The surface of Ybl77 that the binder covers is rich in arginine and lysine, with two tyrosines and a few aliphatic side chains among them, and it spans helices, short strands and loops. The binder is a 79-residue helical minibinder that lies against this enterobacterial protein mainly through its second helix. All structures and outcomes here come from computation, not from experiment.

Target sequence: MKKVFTQEEREKIKRQVVELVRQSGRETLRQLEAKTGATRYLLSVLARELVASGDVYNSGYGLFPSEQARKDWQNARKKTIKGKGEKTGCG

Starting binder sequence: SEKEREEANARVISKSAAKARSIVLKLVAKNKSPKKRLLALMALQELEDMGDNGLVIMSFEKVMKKMESILKDIIKLLQ

Backbone model:
């Protein structure tokens, strides 16, 4: 039964989260829960701390390894949802 | 407690996402455009990701508003 994580365990999980985010380019809390075994609540707390320290970025759609990665993902999603309705070859 | 409130909010968000998914899938089934169907399903995934991850940086109310906005866009796309 996993009730409380020690500070050492929390720091290990934080490092794991950063590594996973860097490797994949984007992680959601559901994905991190499956990969780390930490509870969703603990991950939300740790993710908030990581965002505050600048180690990851969050736009509400996941954790990203950098501001540029977040922007690239969002721009690609916007093009897919709004831009592709008209074909990309206008002109 | 704070933990209990956050978990209750997450449950409400999850139920809202499930309802949105049901609405979107019904509309997708009626739409004959493969491109629009794909775009709607991708936007639905975005809505579900917001429900999963939004509380990390946003209030409950802001997450709900963003999810509603995405749903409205999907409905407009499939009309």
């Amino acid at each position: 039964m996993k009730k409380v994580f020690t500070q050492e365990e929390r720091e290990k999980i934080k490092r794991q989260v950063v590594e996973l985010v860097r490797q994949s380019g984007r992680e959601t809390l559901r994905q991190l829960e499956a990969k780390t075994g930490a509870t969703r609540y603990l991950l939300s707390v740790l993710a908030r701390e990581l965002v505050a320290s600048g180690d990851v970025y969050n736009s509400g759609y996941g954790l990203f390894p950098s501001e540029q990665a977040r922007k690239d993902w969002q721009n690609a999603r916007k093009k897919t949802i709004k831009g592709k309705g008209e074909k990309t070859g206008c002109g | 407690s704070e933990k209990e409130r956050e978990e209750a909010n997450a449950r409400v968000i999850s139920k809202s996402a499930a309802k949105a998914r049901s609405i979107v899938l019904k509309l997708v089934a009626k739409n004959k455009s493969p491109k629009k169907r794909l775009l709607a399903l991708m936007a639905l995934q975005e809505l579900e990701d917001m429900g999963d991850n939004g509380l990390v940086i946003m209030s409950f109310e802001k997450v709900m508003k963003k999810m509603e906005s995405i749903l409205k866009d999907i409905i407009k796309l499939l009309q």

Each design edits the reference, meaning the best binder so far, and is compared with it. The starting binder is the first reference.

Could K3M, E46K, D49L and G54K together boost the binder's predicted affinity?

Result: No, they likely reduce it. In the reference, binder Glu46 and Asp49 form salt bridges with target Arg77 and Arg26. The variant cannot be placed reliably. Losing two acids beside a basic surface is a plausible cause, but no single edit can be blamed.

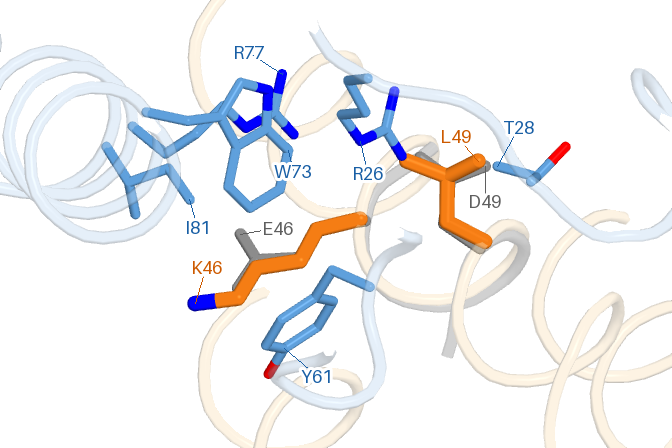
D49L and E46K, laid onto the reference pose near target Arg26, Tyr61 and Arg77, with old side chains gray, new ones orange and target residues blue. In every panel, a dashed line is a polar contact in that particular model; the text follows the consensus of the predictions, so the two can differ.

True or false: relative to the reference, E46F is predicted to favor binding.

Result: False; predicted binding is about the same. Binder Glu46 hydrogen-bonds to target Tyr61 and pairs with Arg77, whereas phenylalanine rests against target Tyr61, Trp73, Arg77 and Ile81. The wider packing may offset the lost polar bonds.

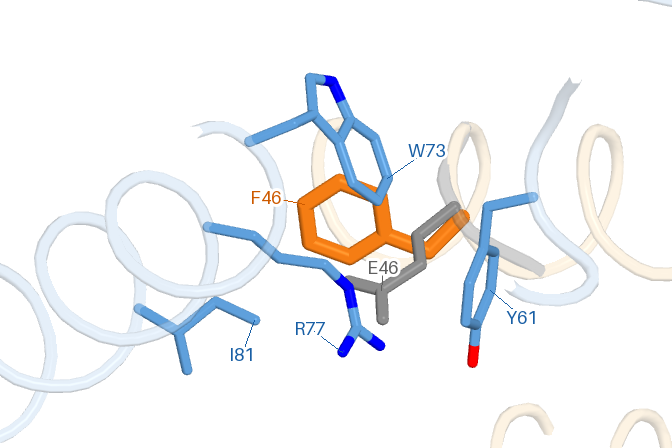
E46F beside target Tyr61, Trp73, Arg77 and Ile81.

Is the K35E variant expected to be a stronger binder?

Result: No, it is expected to bind about as well. Binder Lys35 lies against target Lys84 and Gly85, while glutamate only grazes target Lys87. An acid seems to gain little from nearby lysines without pairing with one.

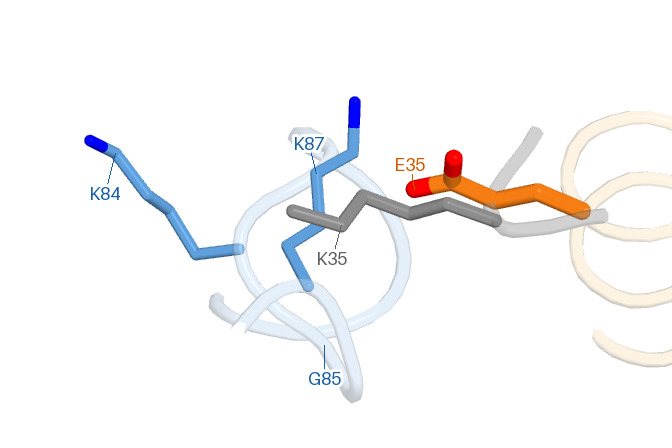
K35E beside target Lys84, Gly85 and Lys87.

Classify the predicted effect of E46D as affinity-enhancing, affinity-reducing or neutral.

Result: Strongly affinity-enhancing in the prediction, and this design becomes the reference. Binder Asp46 keeps the salt bridge to target Arg77 and now packs against it, while still touching target Tyr61 without the hydrogen bond. The shorter acid may fit more snugly, though the contacts do not fully explain so large a gain.

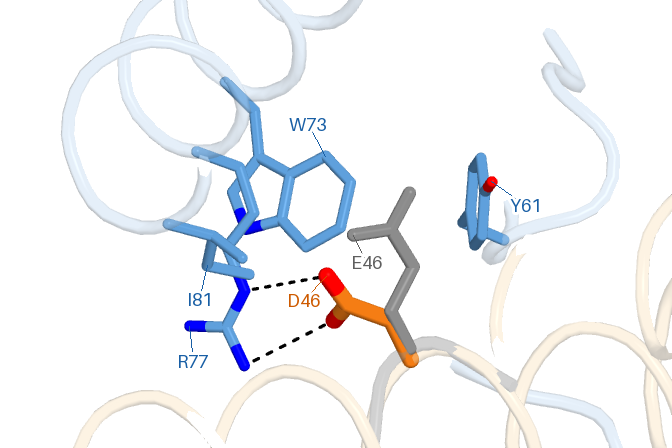
E46D beside target Tyr61 and Arg77.

Does combining D46A, I57L, I70M and D73A strengthen the binder's modelled hold?

Result: No, modelled binding gets far weaker. In the reference, binder Asp46 and Asp73 pair with target Arg77 and Lys82, while the two isoleucines cover target Asn58 through Tyr61. No dependable arrangement emerges for the variant. Alanine cannot form either salt bridge, which may contribute.

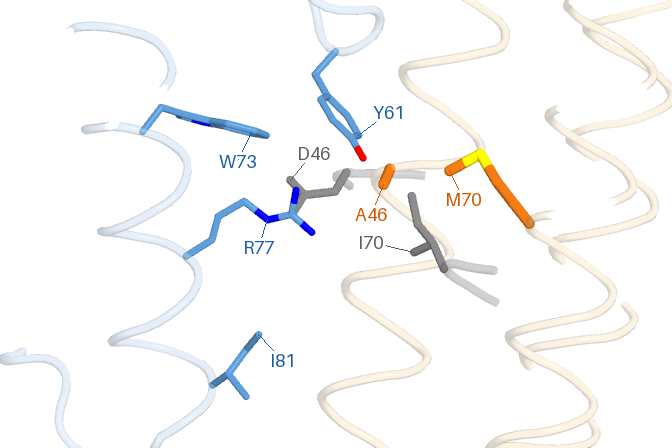
D46A and I70M with target Tyr61, Trp73 and Arg77.

Could M50F, D52Y, N53Y and G54T together boost predicted binding?

Result: No, they likely reduce it greatly. In the reference, binder Asp52 and Asn53 hydrogen-bond to target Thr28 and Asn58, and binder Met50 and Gly54 sit by target Gly60. All four replacements are bulkier and may crowd this stretch, but the variant's position is too uncertain to tell.

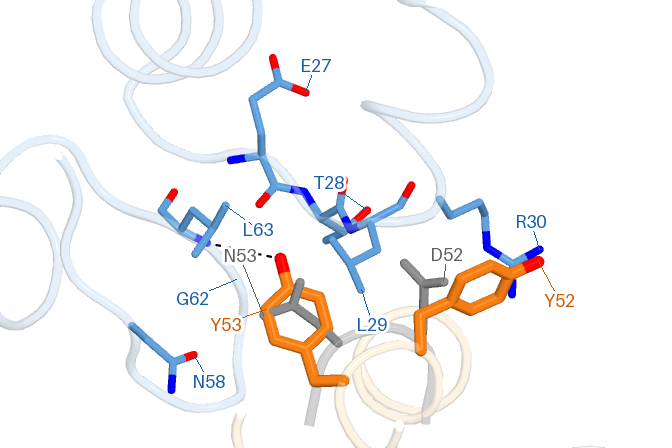
N53Y and D52Y with target Thr28, Leu29, Arg30 and Asn58.

True or false: M58L would favor binding in the model.

Result: False; modelled binding is essentially unaffected. Met58, in a binder loop, only brushes target Ser59 and Gly60. Leucine makes no lasting contact, so that light touch appears dispensable.

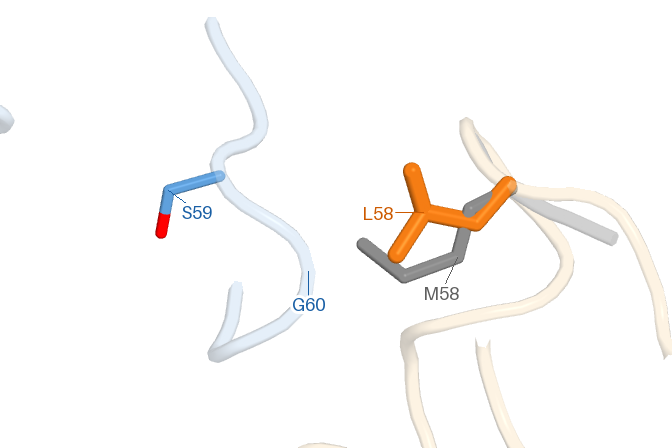
M58L near target Ser59 and Gly60.

Is the variant with E6S, Q45N, D46L and I57N predicted to bind more strongly?

Result: No, it is predicted to be weaker. Binder positions 6 and 46 lose their salt bridges to target Arg48 and Arg77, and position 45 loses a faint contact with the latter. Binder Asn57 reaches target Asn58 but no longer Ser59 or Gly60. These losses cannot be weighed separately.

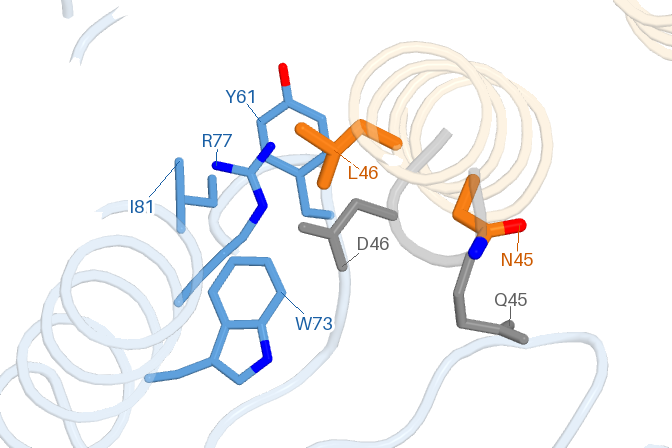
D46L and Q45N with target Tyr61, Trp73 and Arg77.

Classify the computed effect of D52Y as affinity-enhancing, affinity-reducing or neutral.

Result: Strongly affinity-reducing, as computed. Binder Asp52 hydrogen-bonds to target Thr28 and the backbone of Leu29 and Arg30, and pairs with target Arg40. Tyrosine packs in the same area and bonds to target Glu33, but this apparently cannot replace the network around a compact carboxylate.

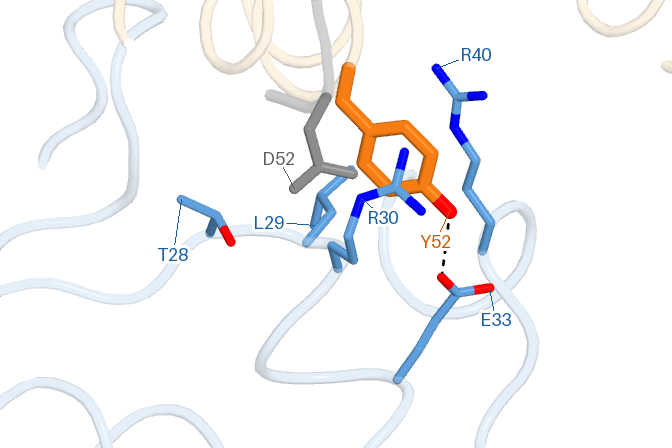
D52Y among target Thr28, Leu29, Arg30, Glu33 and Arg40.

Does M58A strengthen the predicted hold on the target?

Result: No, predicted binding gets weaker. Alanine loses the light touch on target Ser59 and Gly60, but so does the tolerated leucine. Binder Ala43 also leaves target Ile81, so a larger side chain at 58 may help indirectly by supporting the binder's shape.

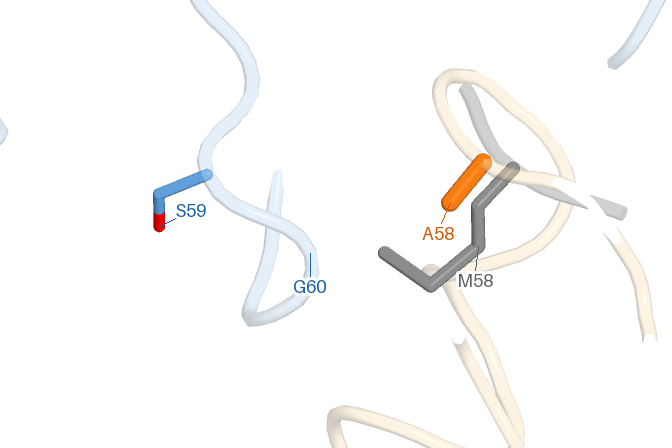
M58A near target Ser59 and Gly60.

Could M42Y boost the expected affinity?

Result: No, it likely reduces binding. Binder Tyr42 keeps methionine's backbone hydrogen bond to target Arg77 and its packing with Thr80 and Ile81. However, binder positions 42 and 46 both stop packing against that arginine, and binder Leu39 and Ala43 lose contacts too. The rigid ring may unseat this part of the helix.

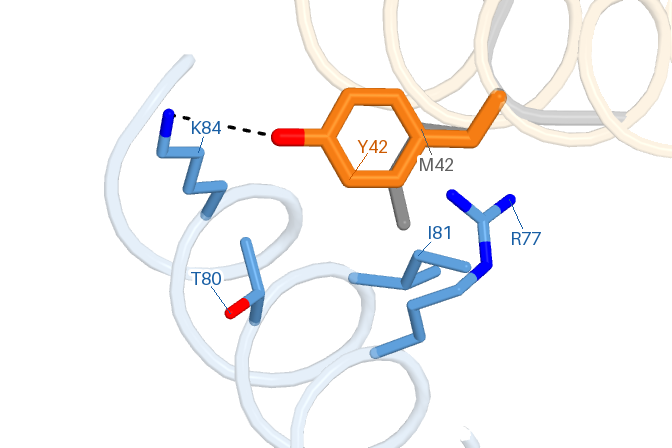
M42Y, with the old binder laid onto the new pose, by target Arg77, Thr80, Ile81 and Lys84.

True or false: relative to the reference, N53H is expected to favor binding.

Result: False; it is expected to disfavor binding. Histidine keeps the hydrogen bond from binder position 53 to target Asn58 and adds contacts with target Leu29, Gly60 and Leu63. Binder Val56, though, stops packing against target Ala47 and Arg48, suggesting that the ring shifts its neighbors.

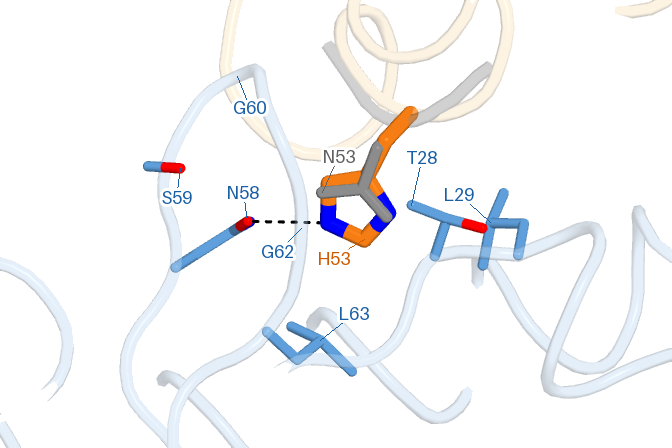
N53H among target Leu29, Asn58, Gly60 and Leu63.

Is the N53F variant a stronger binder in the model?

Result: No, it is modelled as weaker. Phenylalanine touches more of the target but loses the hydrogen bond to target Asn58, and binder Val56 again loses packing. Since histidine keeps that bond and also falls behind, size is the likelier shared problem.

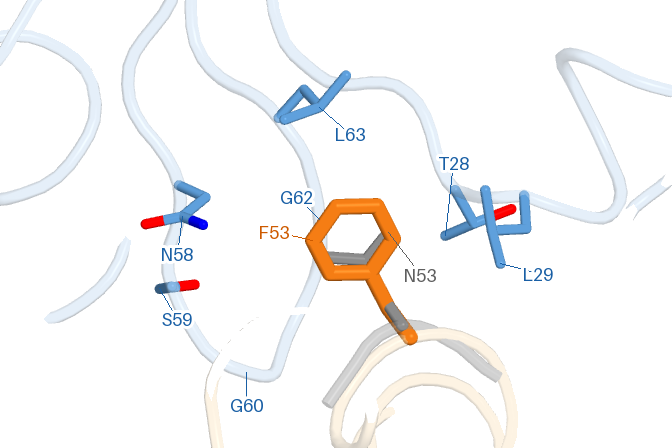
N53F among target Thr28, Leu29, Asn58 and Leu63.

Classify the predicted effect of L55W as affinity-enhancing, affinity-reducing or neutral.

Result: Predicted to be affinity-reducing. Binder Trp55 retains leucine's backbone hydrogen bond to target Arg48 and adds packing there. Among the losses elsewhere is the bond from binder Asp52 to target Thr28, and these may outweigh the local gain.

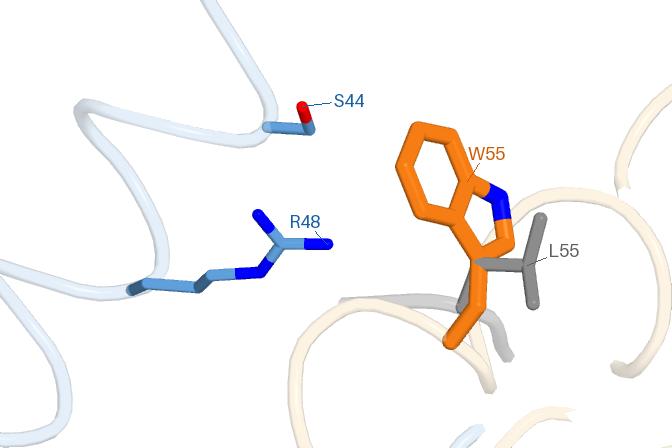
L55W beside target Ser44 and Arg48.

Does E6Y strengthen the binder's modelled hold?

Result: Yes, it strengthens modelled binding, and joins E46D in the reference. Glu6, on the binder's first helix, touches target Tyr41 and pairs with Arg48. Tyrosine gives up the salt bridge and lies across target Arg40, Tyr41 and Ser44, a patch that seems to suit a broad ring.

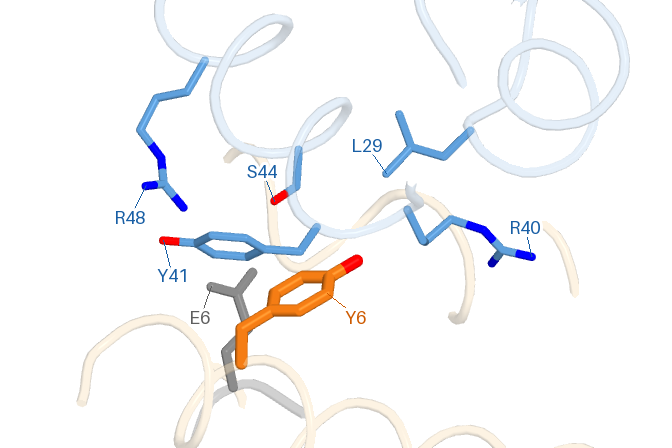
E6Y beside target Arg40, Tyr41, Ser44 and Arg48.

Could D52L boost predicted affinity?

Result: No, it likely reduces binding greatly. Binder Leu52 touches target Arg30 and Arg40 but makes none of aspartate's hydrogen bonds or its salt bridge. Leucine branches much like aspartate, so the loss points to polar chemistry more than shape.

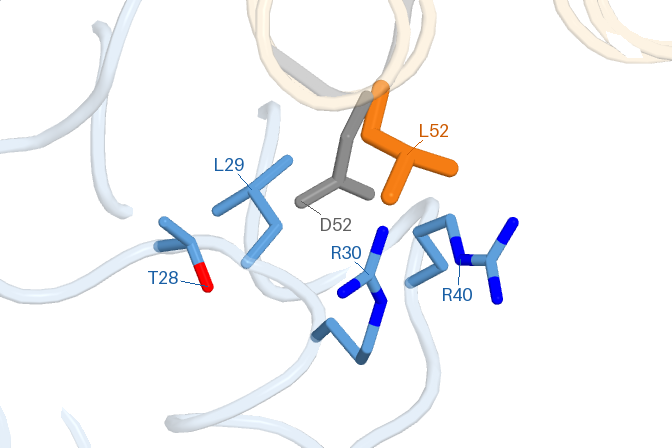
D52L among target Thr28, Leu29, Arg30 and Arg40.

True or false: A10F, A43R, V56L and I70M together are predicted to favor binding.

Result: True; predicted binding improves, and all four edits are kept. Binder Phe10 reaches target Arg40, where alanine has no stable contact. Binder Leu56 stays on target Leu29 and Ser44, leaves Ala47 and Arg48, and gains a backbone hydrogen bond to Asn58. Binder Arg43 still meets target Ile81, while binder Met70 has a lighter contact with target Tyr61 than isoleucine does. The credit belongs to the set.

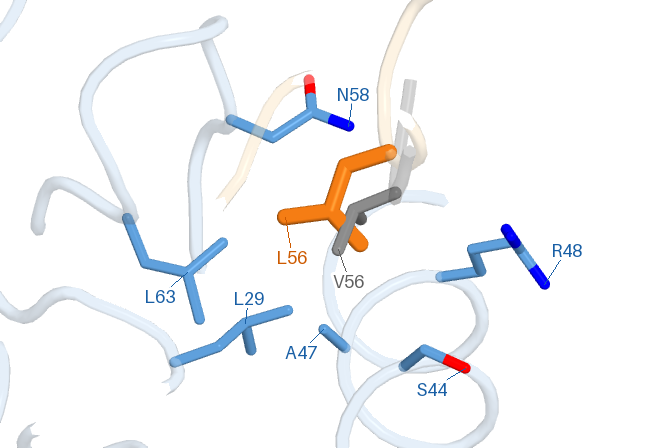
V56L among target Leu29, Ser44, Ala47, Arg48 and Asn58.

This last design is the best overall and is predicted to bind far better than the start. It carries E6Y, A10F, A43R, E46D, V56L and I70M.

Final binder sequence: SEKERYEANFRVISKSAAKARSIVLKLVAKNKSPKKRLLALMRLQDLEDMGDNGLLIMSFEKVMKKMESMLKDIIKLLQ

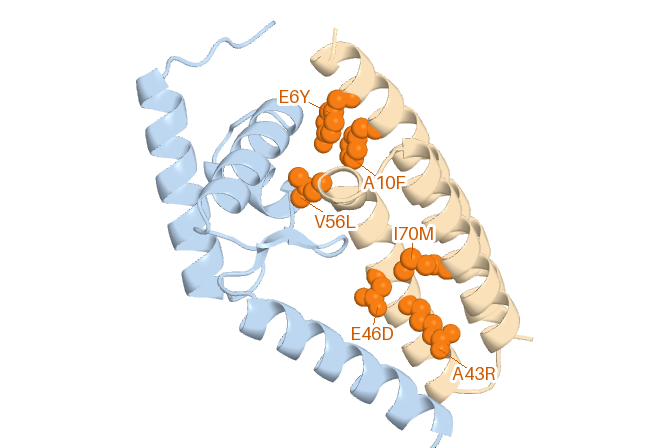
The whole final complex, with the target pale blue, the binder pale orange and side chains that differ from the start as orange spheres.

The predictions favor a binder that meets this target's arginines with short acids. Binder Asp52 ties together target Thr28, Arg30 and Arg40, and both uncharged replacements cost heavily. At binder position 46, facing target Arg77, aspartate does better than glutamate or phenylalanine. Binder Asp49 pairs with target Arg26, although it is never changed alone.

Around these acids, the predictions favor a small polar asparagine at binder position 53, a flexible methionine at 42, methionine or leucine at 58, and tyrosine at 6 against target Tyr41. Binder Phe10, Met50, Leu56 and Ile57 supply hydrophobic packing, though their separate contributions are unknown. The changes to avoid are stripping the central acids, trimming position 58 to alanine, and placing rings at 42, 53 or 55, where the added bulk comes with lost contacts elsewhere.